# Substitutions in a nanobody against a TIR domain-containing protein

The target was a TIR domain-containing protein from Alphaproteobacteria.

Target sequence: MAKATEPKPRMFIGSSVEGLSVAYSIQESLEHDVEATVWNQGVFELSRYTLEALIDALADSDFALFVLQPDDVVQLRDAEKQAVRDNVIFELGLFIGRIGKERCFLVMPRGVDNFHLPTDLLGITPGQYEPEREDGNLLAALGPACQRVRRSVKALGRLQIPTTENAAALTTVQEAGDLTEDPDDCLSLIQSWMGSRSSQENGRAIRYSDVDRELKLVPGSAERYIEEAAKRWRYEVERRGKDTILFSKTSGLKRTIKVV

Starting nanobody, numbered sequentially along the chain: QWQLVESGGGLVQAGGSLRLSCTASGFTSKILIMGWYRQTAGNEREWVAWILEVGITIYADSVKGRFTISRDNAKNTVYLQMNSLKPEDTAVYYCAALTLSRTRLIPSLYWGQGTPVTVSS

The predicted pose of the binder on its target:
Amino acid sequence: MAKATEPKPRMFIGSSVEGLSVAYSIQESLEHDVEATVWNQGVFELSRYTLEALIDALADSDFALFVLQPDDVVQLRDAEKQAVRDNVIFELGLFIGRIGKERCFLVMPRGVDNFHLPTDLLGITPGQYEPEREDGNLLAALGPACQRVRRSVKALGRLQIPTTENAAALTTVQEAGDLTEDPDDCLSLIQSWMGSRSSQENGRAIRYSDVDRELKLVPGSAERYIEEAAKRWRYEVERRGKDTILFSKTSGLKRTIKVV
Amino acid sequence: QWQLVESGGGLVQAGGSLRLSCTASGFTSKILIMGWYRQTAGNEREWVAWILEVGITIYADSVKGRFTISRDNAKNTVYLQMNSLKPEDTAVYYCAALTLSRTRLIPSLYWGQGTPVTVSS
């Protein structure tokens, strides 16, 4: 029987600019085990658009790995203690909350004394590597840490969708584990989808079936919920078609904005 | 039906304090992040602060040291304590929640209706 090739698990690798060489070495070391995406932590400035990118990374990740460098350590005021930068801790905590601590890894160099990483709070044991090998071989330095990661990835595989608690009967096409039927979930997905788009995009005709397909909703959901979702962004219905809807923008900007 | 209900906005003199609240209800999905954004007339919405379920916080540089975000998980409520307020803090403050759908592992971002804050000089 021909072996079915399952898609590789996806891994988010977070790193500062200074840690990118380590992050890329880990990506290379794990290239046969995961589809890894390296994220520069300096790009994680917590603006609205950066949050949207992080949301996408959360949705697409089965595992997360964070590379720490000495420059990611912040000296506490009036203390000789070192602390991990706030954004690194926040991102780690976010992934732990979404995918679980057993799917999150931390890699750091040996020799960082008085290091304050709230690993006890998060329950992650960091993997360490020797940053100053005599041969300068970074891939070799990361081998033991990457082997531990590889073992966990092989054991856990892709993140499974937990549908059993809400879908007691898995017998219908609508409940094939991938379509959203819960009214609150449908509404929230449509609202989030509309909020992530520009006002020009939302001002174009929207086909209900396209929304249902794109968001993987039970057919008919967009027609049922999209008007309520649009109220959150102050859109008003301009026209209803047979299978489409058109909104006009009612924004926080002044309505009397001069057309000149 | 889910709700994010903000309260605590109002008029205050510069140097004063306000405490905003946002209570989440009707969510069937796990809320990963709660936080605050603000918007002035004619401008884009600006991030202020976020807090995770486990209490880890992060702030915009413009508010560090003056604002404190906290969370009461038992009440599904997030607070923003705003001290040493300045006229440039005048804005509509929006509560935000990032959730994980219980039937699909896709995070969704939700917004409250906003609560106005005016800081007079």

All structures and binding effects here were computed rather than measured, and could be mistaken.

## L52H/R102L

Introduced into the starting binder, L52H/R102L was a large setback for predicted binding. In CDR2, L52 had rested against target F90, G93 and L94, while R102 in CDR3 had formed a salt bridge with target D182. The design could not be placed reliably, and the costs of disturbing the hydrophobic patch and the charge pair could not be separated. The start remained the reference, the best design so far.

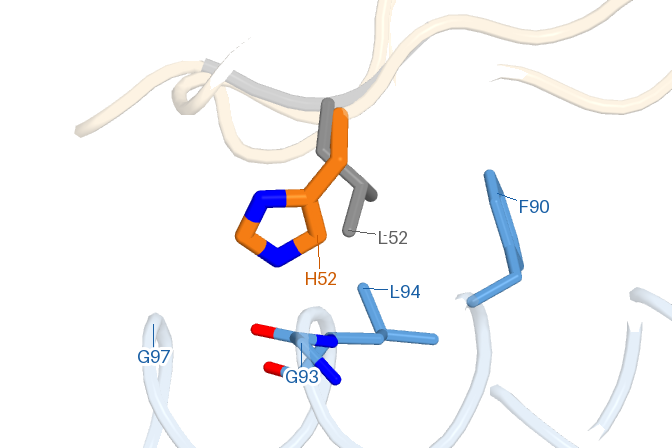
L52H laid onto the earlier pose, with the old side chain gray, the new one orange and target F90, G93, L94 and G97 blue. Here and below, any dashes link polar atoms that lie close in one sampled model; the text follows the consensus of the predictions, so the two can differ.

## R104N/L109A

In the model, R104N/L109A appeared to leave the nanobody better at binding. In CDR3, R104 had only grazed the target, whereas the shorter, neutral asparagine lay against target P162. A109 kept leucine's contact with target L51 but gave up I55 and a backbone hydrogen bond to S192. The pose shifted, and binder D61 gained a salt bridge with target R48. Both substitutions entered the reference, their separate contributions unknown.

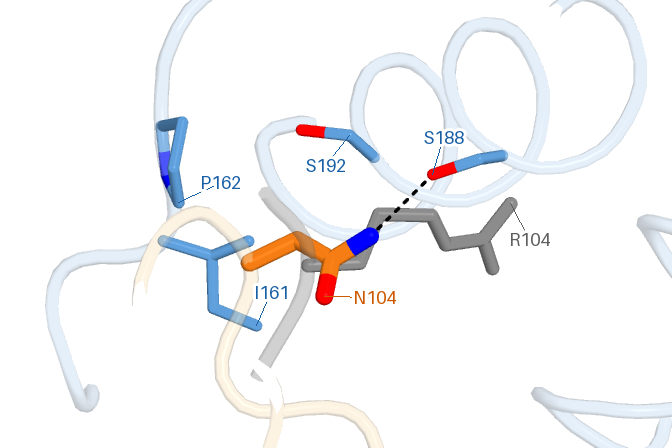
R104N near target I161, P162, S188 and S192, with the old binder laid onto the new pose.

## T103I

When T103I was put into the binder, predicted affinity rose. The CDR3 threonine had merely brushed target P162, but isoleucine settled against target A167, D185 and L189, probably burying more nonpolar surface. Binder N104 left P162, while T28 in CDR1 gained hydrogen bonds to target D182 and D184. This design became the reference.

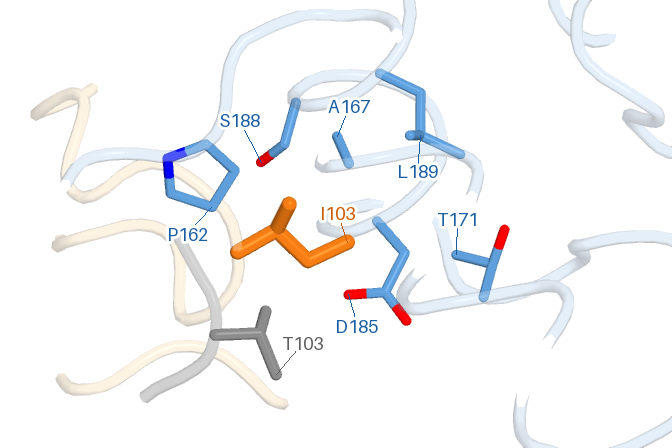
T103I with target P162, A167, D185 and L189.

## N104R

Restoring arginine with N104R pushed predicted binding sharply downward. In the reference, N104 lay against target S188 and hydrogen-bonded to its backbone. Arginine found no stable partner, and binder T28 and S29 lost their hydrogen bonds to target D184. A compact amide apparently suited this site better than a long cation, and N104 was kept.

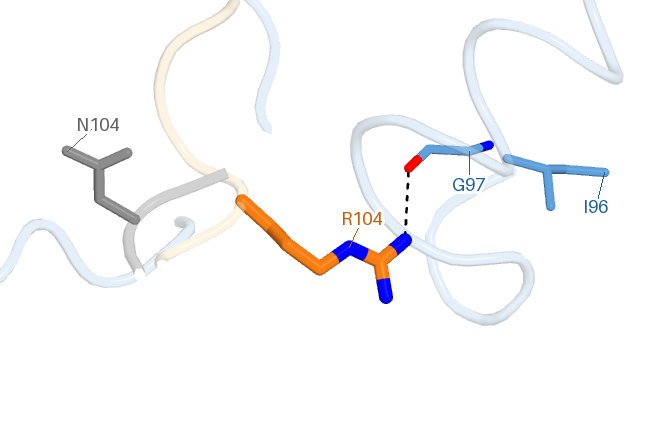
N104R with target I96 and G97, the old binder laid onto the new pose.

## I103R/N104R

Introduced together, I103R/N104R dealt modelled binding a large setback. R103 formed a salt bridge with target D185 but lacked isoleucine's contacts with A167 and L189, and binder R104 again had no steady partner. The pose moved, and the design was dropped. Since N104R alone was very damaging, the comparison showed only that the new ion pair did not rescue it.

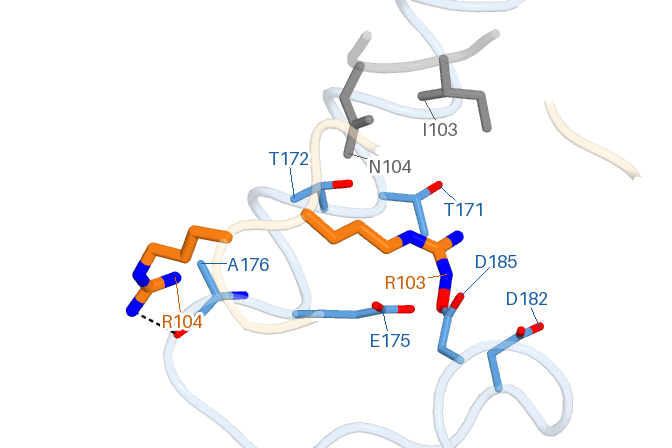
N104R and I103R with target T171, E175, D182 and D185, the old binder laid onto the new pose.

## L105R/A109F

In the model, L105R/A109F appeared to leave the nanobody worse at binding. R105 preserved the backbone hydrogen bond to target R98 but brought a positive charge close to that arginine, a plausible source of repulsion. F109, for all its bulk, reached only target L51, as alanine had. The pose shifted, CDR1 lost hydrogen bonds to target D184, and neither substitution was retained.

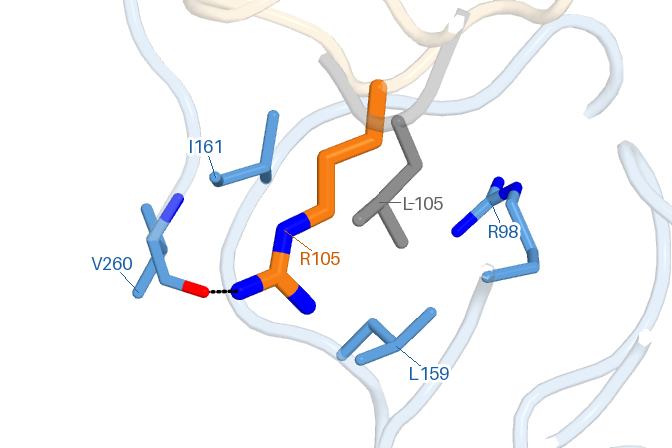
L105R with target R98, L159, I161 and V260.

## L105I

With L105I in the binder, predicted affinity fell steeply. The backbone hydrogen bond to target R98 survived, so the local contacts did not explain the result. Farther away, binder T28 and S29 lost hydrogen bonds to target D182 and D184. Isoleucine branches closer to the backbone than leucine and may have altered how the loop sat. L105 stayed.

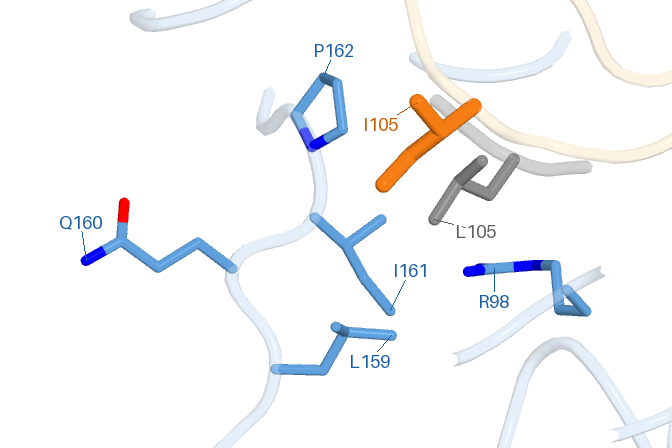
L105I with target R98, L159, Q160, I161 and P162.

## L52F/S108K

The pair L52F/S108K drove computed binding far downward, leaving no trustworthy pose. L52 had fitted against target F90, G93 and L94, whereas S108 in CDR3 had only skirted target I55, L187 and Q191. A rigid ring may have crowded the first site, or a long cation the second. The reference was unchanged.

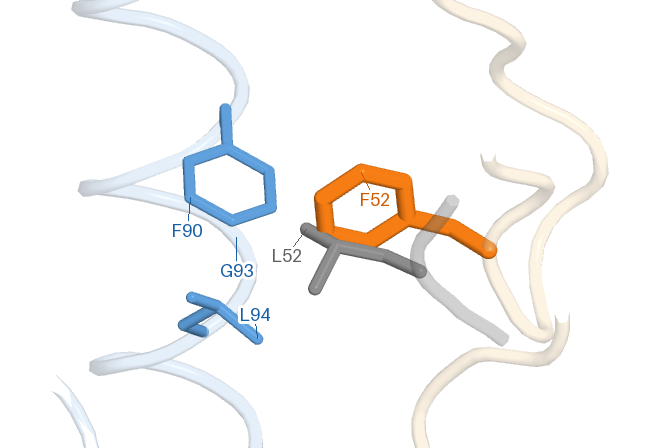
L52F with target F90, G93 and L94.

## I56L

Introduced into CDR2, I56L was roughly neutral for predicted binding. Leucine kept the contact with target I89 but lost F90 and L122. Meanwhile, binder N104 and P107 picked up target P162 and A59, respectively, perhaps in compensation. The position tolerated this change of hydrophobic shape, but the reference retained isoleucine.

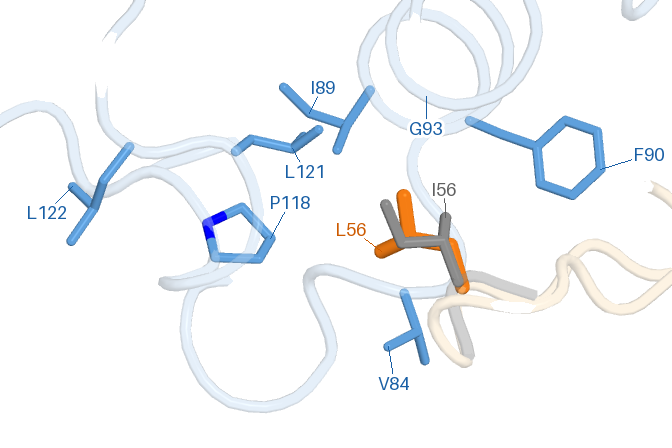
I56L with target I89, F90, P118 and L122.

## V54D/I103N

In the model, V54D/I103N appeared to leave the nanobody far worse at binding, without a dependable pose. V54 in CDR2 had sat at the fringe of target L122, and I103 against target A167, D185 and L189. Both substitutions replaced hydrocarbon with polar groups that are costly to remove from water, so either could have been responsible. Both were discarded.

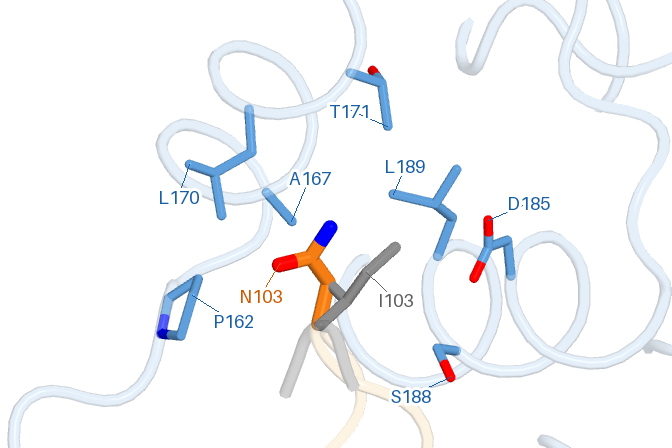
I103N laid onto the earlier pose, with target A167, L170, D185 and L189.

## L52N

When L52N was made on its own, predicted affinity fell. Asparagine still touched target F90 but no longer G93 or L94, and binder L32 also lost its hold on L94. Because asparagine approaches leucine in size, the loss suggested that this helix face preferred a nonpolar partner. Leucine was kept.

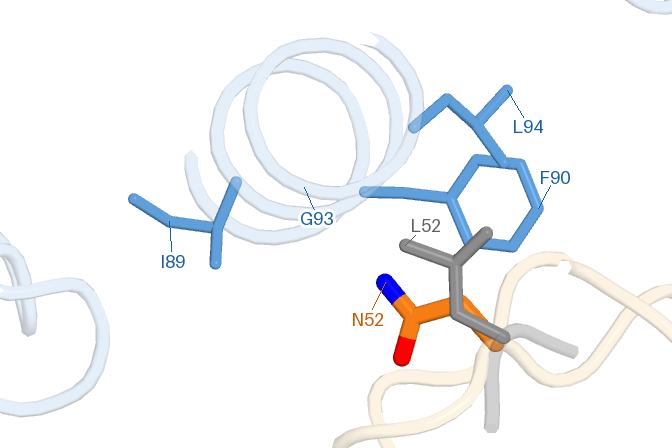
L52N with target I89, F90, G93 and L94.

## N104R/P107L

Taken together, N104R/P107L pushed modelled binding downward. In CDR3, L107 retained proline's contacts with target I55 and L58 and also reached R98. Binder R104 lost the hydrogen bond to target S188, and the pose shifted. The decline was milder than with N104R alone, hinting that leucine offset some of the damage, but the reference stood.

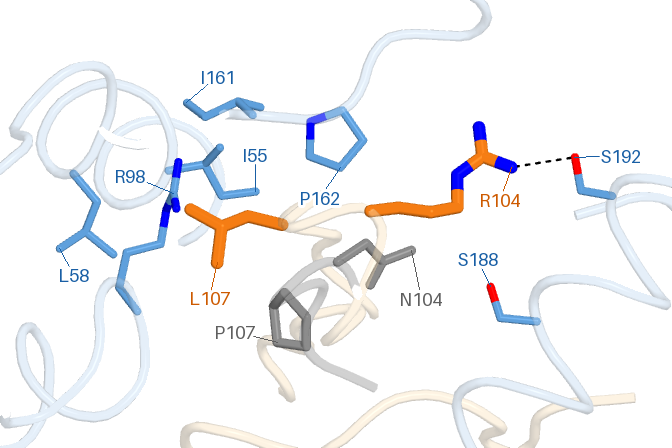
N104R and P107L with target I55, L58, R98, P162 and S188.

## I51L/R102N/I106W

Introduced as a set, I51L/R102N/I106W was a severe setback for predicted binding. I51 had scarcely met target F90, but R102 had by then paired with target D185, and I106 had leaned on target Q191 and R232. The lost charge and the bulky indole were both plausible causes, although no reliable pose emerged to distinguish them. None of the substitutions was carried forward.

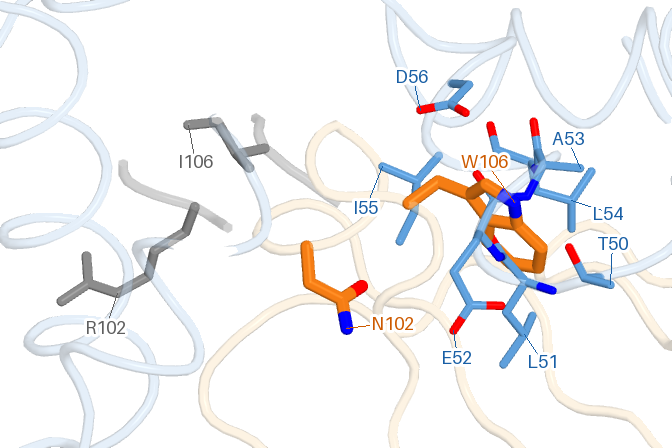
I106W and R102N laid onto the earlier pose, with target residues T50 through D56.

## L98R

In the model, L98R appeared to leave the nanobody much worse at binding. This CDR3 leucine had nestled against target L51, L54 and I55. Arginine kept only I55 of that patch and formed a salt bridge with target E52, with the binder in a different pose. The ion pair seemed a poor exchange for hydrophobic packing, and L98 remained.

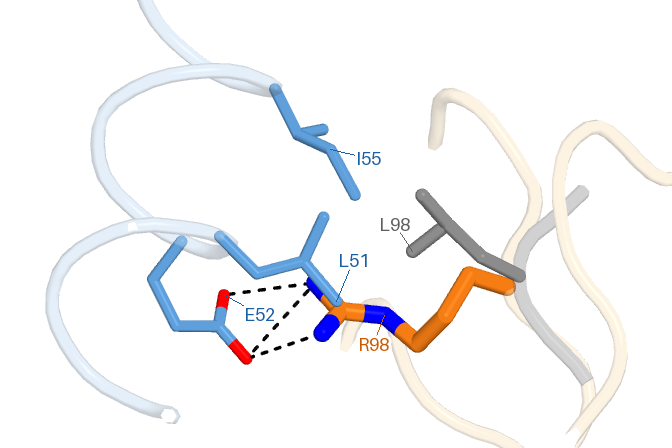
L98R with target L51, E52 and I55, the old binder laid onto the new pose.

## K30R/A97Y/A109Q

When K30R/A97Y/A109Q was put into the binder, predicted affinity rose. In CDR1, R30 hydrogen-bonded to the backbone of target G97 as lysine had. Binder A97 had grazed target L51, and tyrosine made no lasting contact. Q109 kept target L51, added I55 and hydrogen-bonded to E52, its methylene groups and amide plausibly suiting the polar rim of a hydrophobic patch. The contacts pointed toward Q109, but no design isolated it. All three substitutions entered the reference.

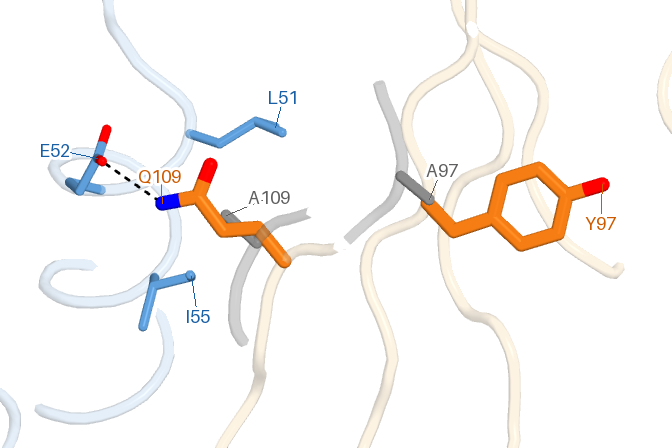
A109Q and A97Y with target L51, E52 and I55.

## I33Y/P107F

Overall, I33Y/P107F pushed computed binding downward. In CDR1, Y33 kept target F90 and L94, hydrogen-bonded to their backbones and added G93. F107 extended beyond target I55 and L58 to L94 and R98. However, the pose shifted, and binder R30, L32 and W50 lost contacts with target G97, L94 and L54, respectively. One or both rings may have displaced their neighbors, and the design was set aside.

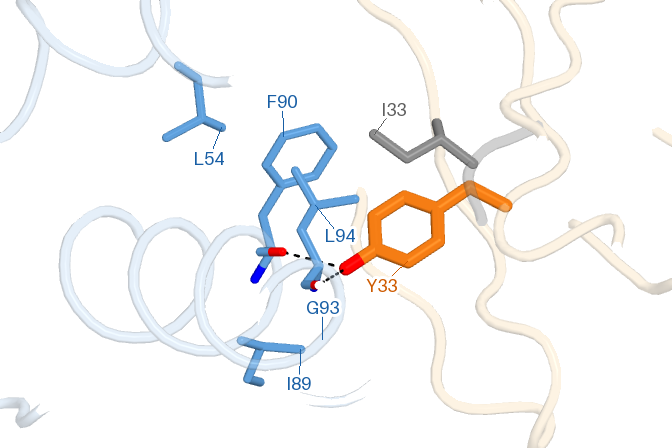
I33Y with target L54, I89, F90, G93 and L94.

## L52A

Introduced into the reference, L52A was a large setback for predicted binding. Like asparagine, alanine touched target F90 but missed G93 and L94, and binder T28 also lost its packing against target D182. Nonpolar character alone was apparently insufficient without leucine's reach, and L52 was retained.

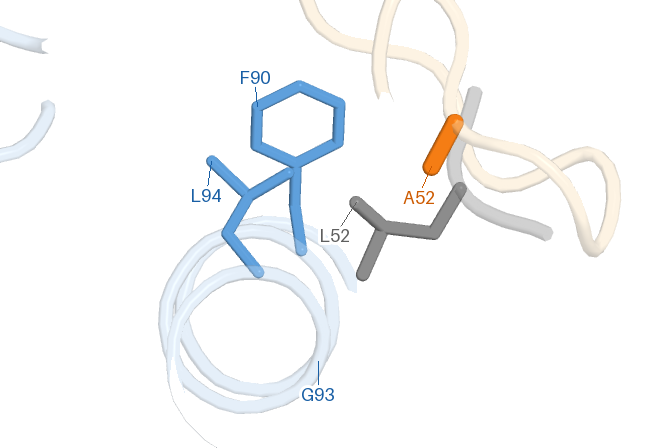
L52A with target F90, G93 and L94.

## K30R/A97Y/T103I/R104N/L109Q

The best design overall carried these substitutions relative to the start. It was predicted to bind far better than the starting nanobody, with a confidently modelled interface.

Final sequence: QWQLVESGGGLVQAGGSLRLSCTASGFTSRILIMGWYRQTAGNEREWVAWILEVGITIYADSVKGRFTISRDNAKNTVYLQMNSLKPEDTAVYYCAYLTLSRINLIPSQYWGQGTPVTVSS

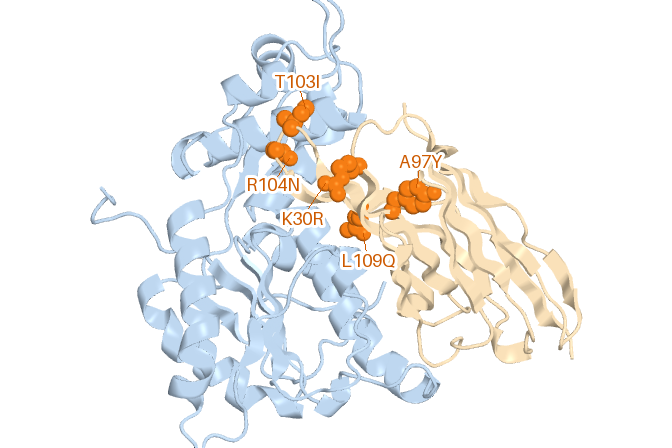
The final complex, with the target pale blue, the binder pale orange and the side chains that differ from the start as orange spheres.

The predictions favored hydrophobic side chains of matched size against the target's helices. Binder L32, I33, W50, L52, I56 and I58 covered the surface around target F90 and L94, while binder L98 and P107 met target I55. Leucine outperformed the single substitutions tried at binder positions 52, 98 and 105, and isoleucine was preferred to threonine at 103. Position 56 accepted either leucine or isoleucine.

Around this core, the favored design relied on hydrogen bonds: binder T28 and S29 with the target's acidic D182 and D184, the backbone of binder L105 with target R98, and binder N104 with target S188 and Q191. A short amide at 104 was well supported, and glutamine at 109, beside target E52, was promising but less certain.

The predictions argued against a small or polar residue at binder position 52, arginine at 98 or 104, and isoleucine at 105. They also disfavored aromatic rings at 33 and 107 together, and new salt bridges that came with a loss of hydrophobic packing.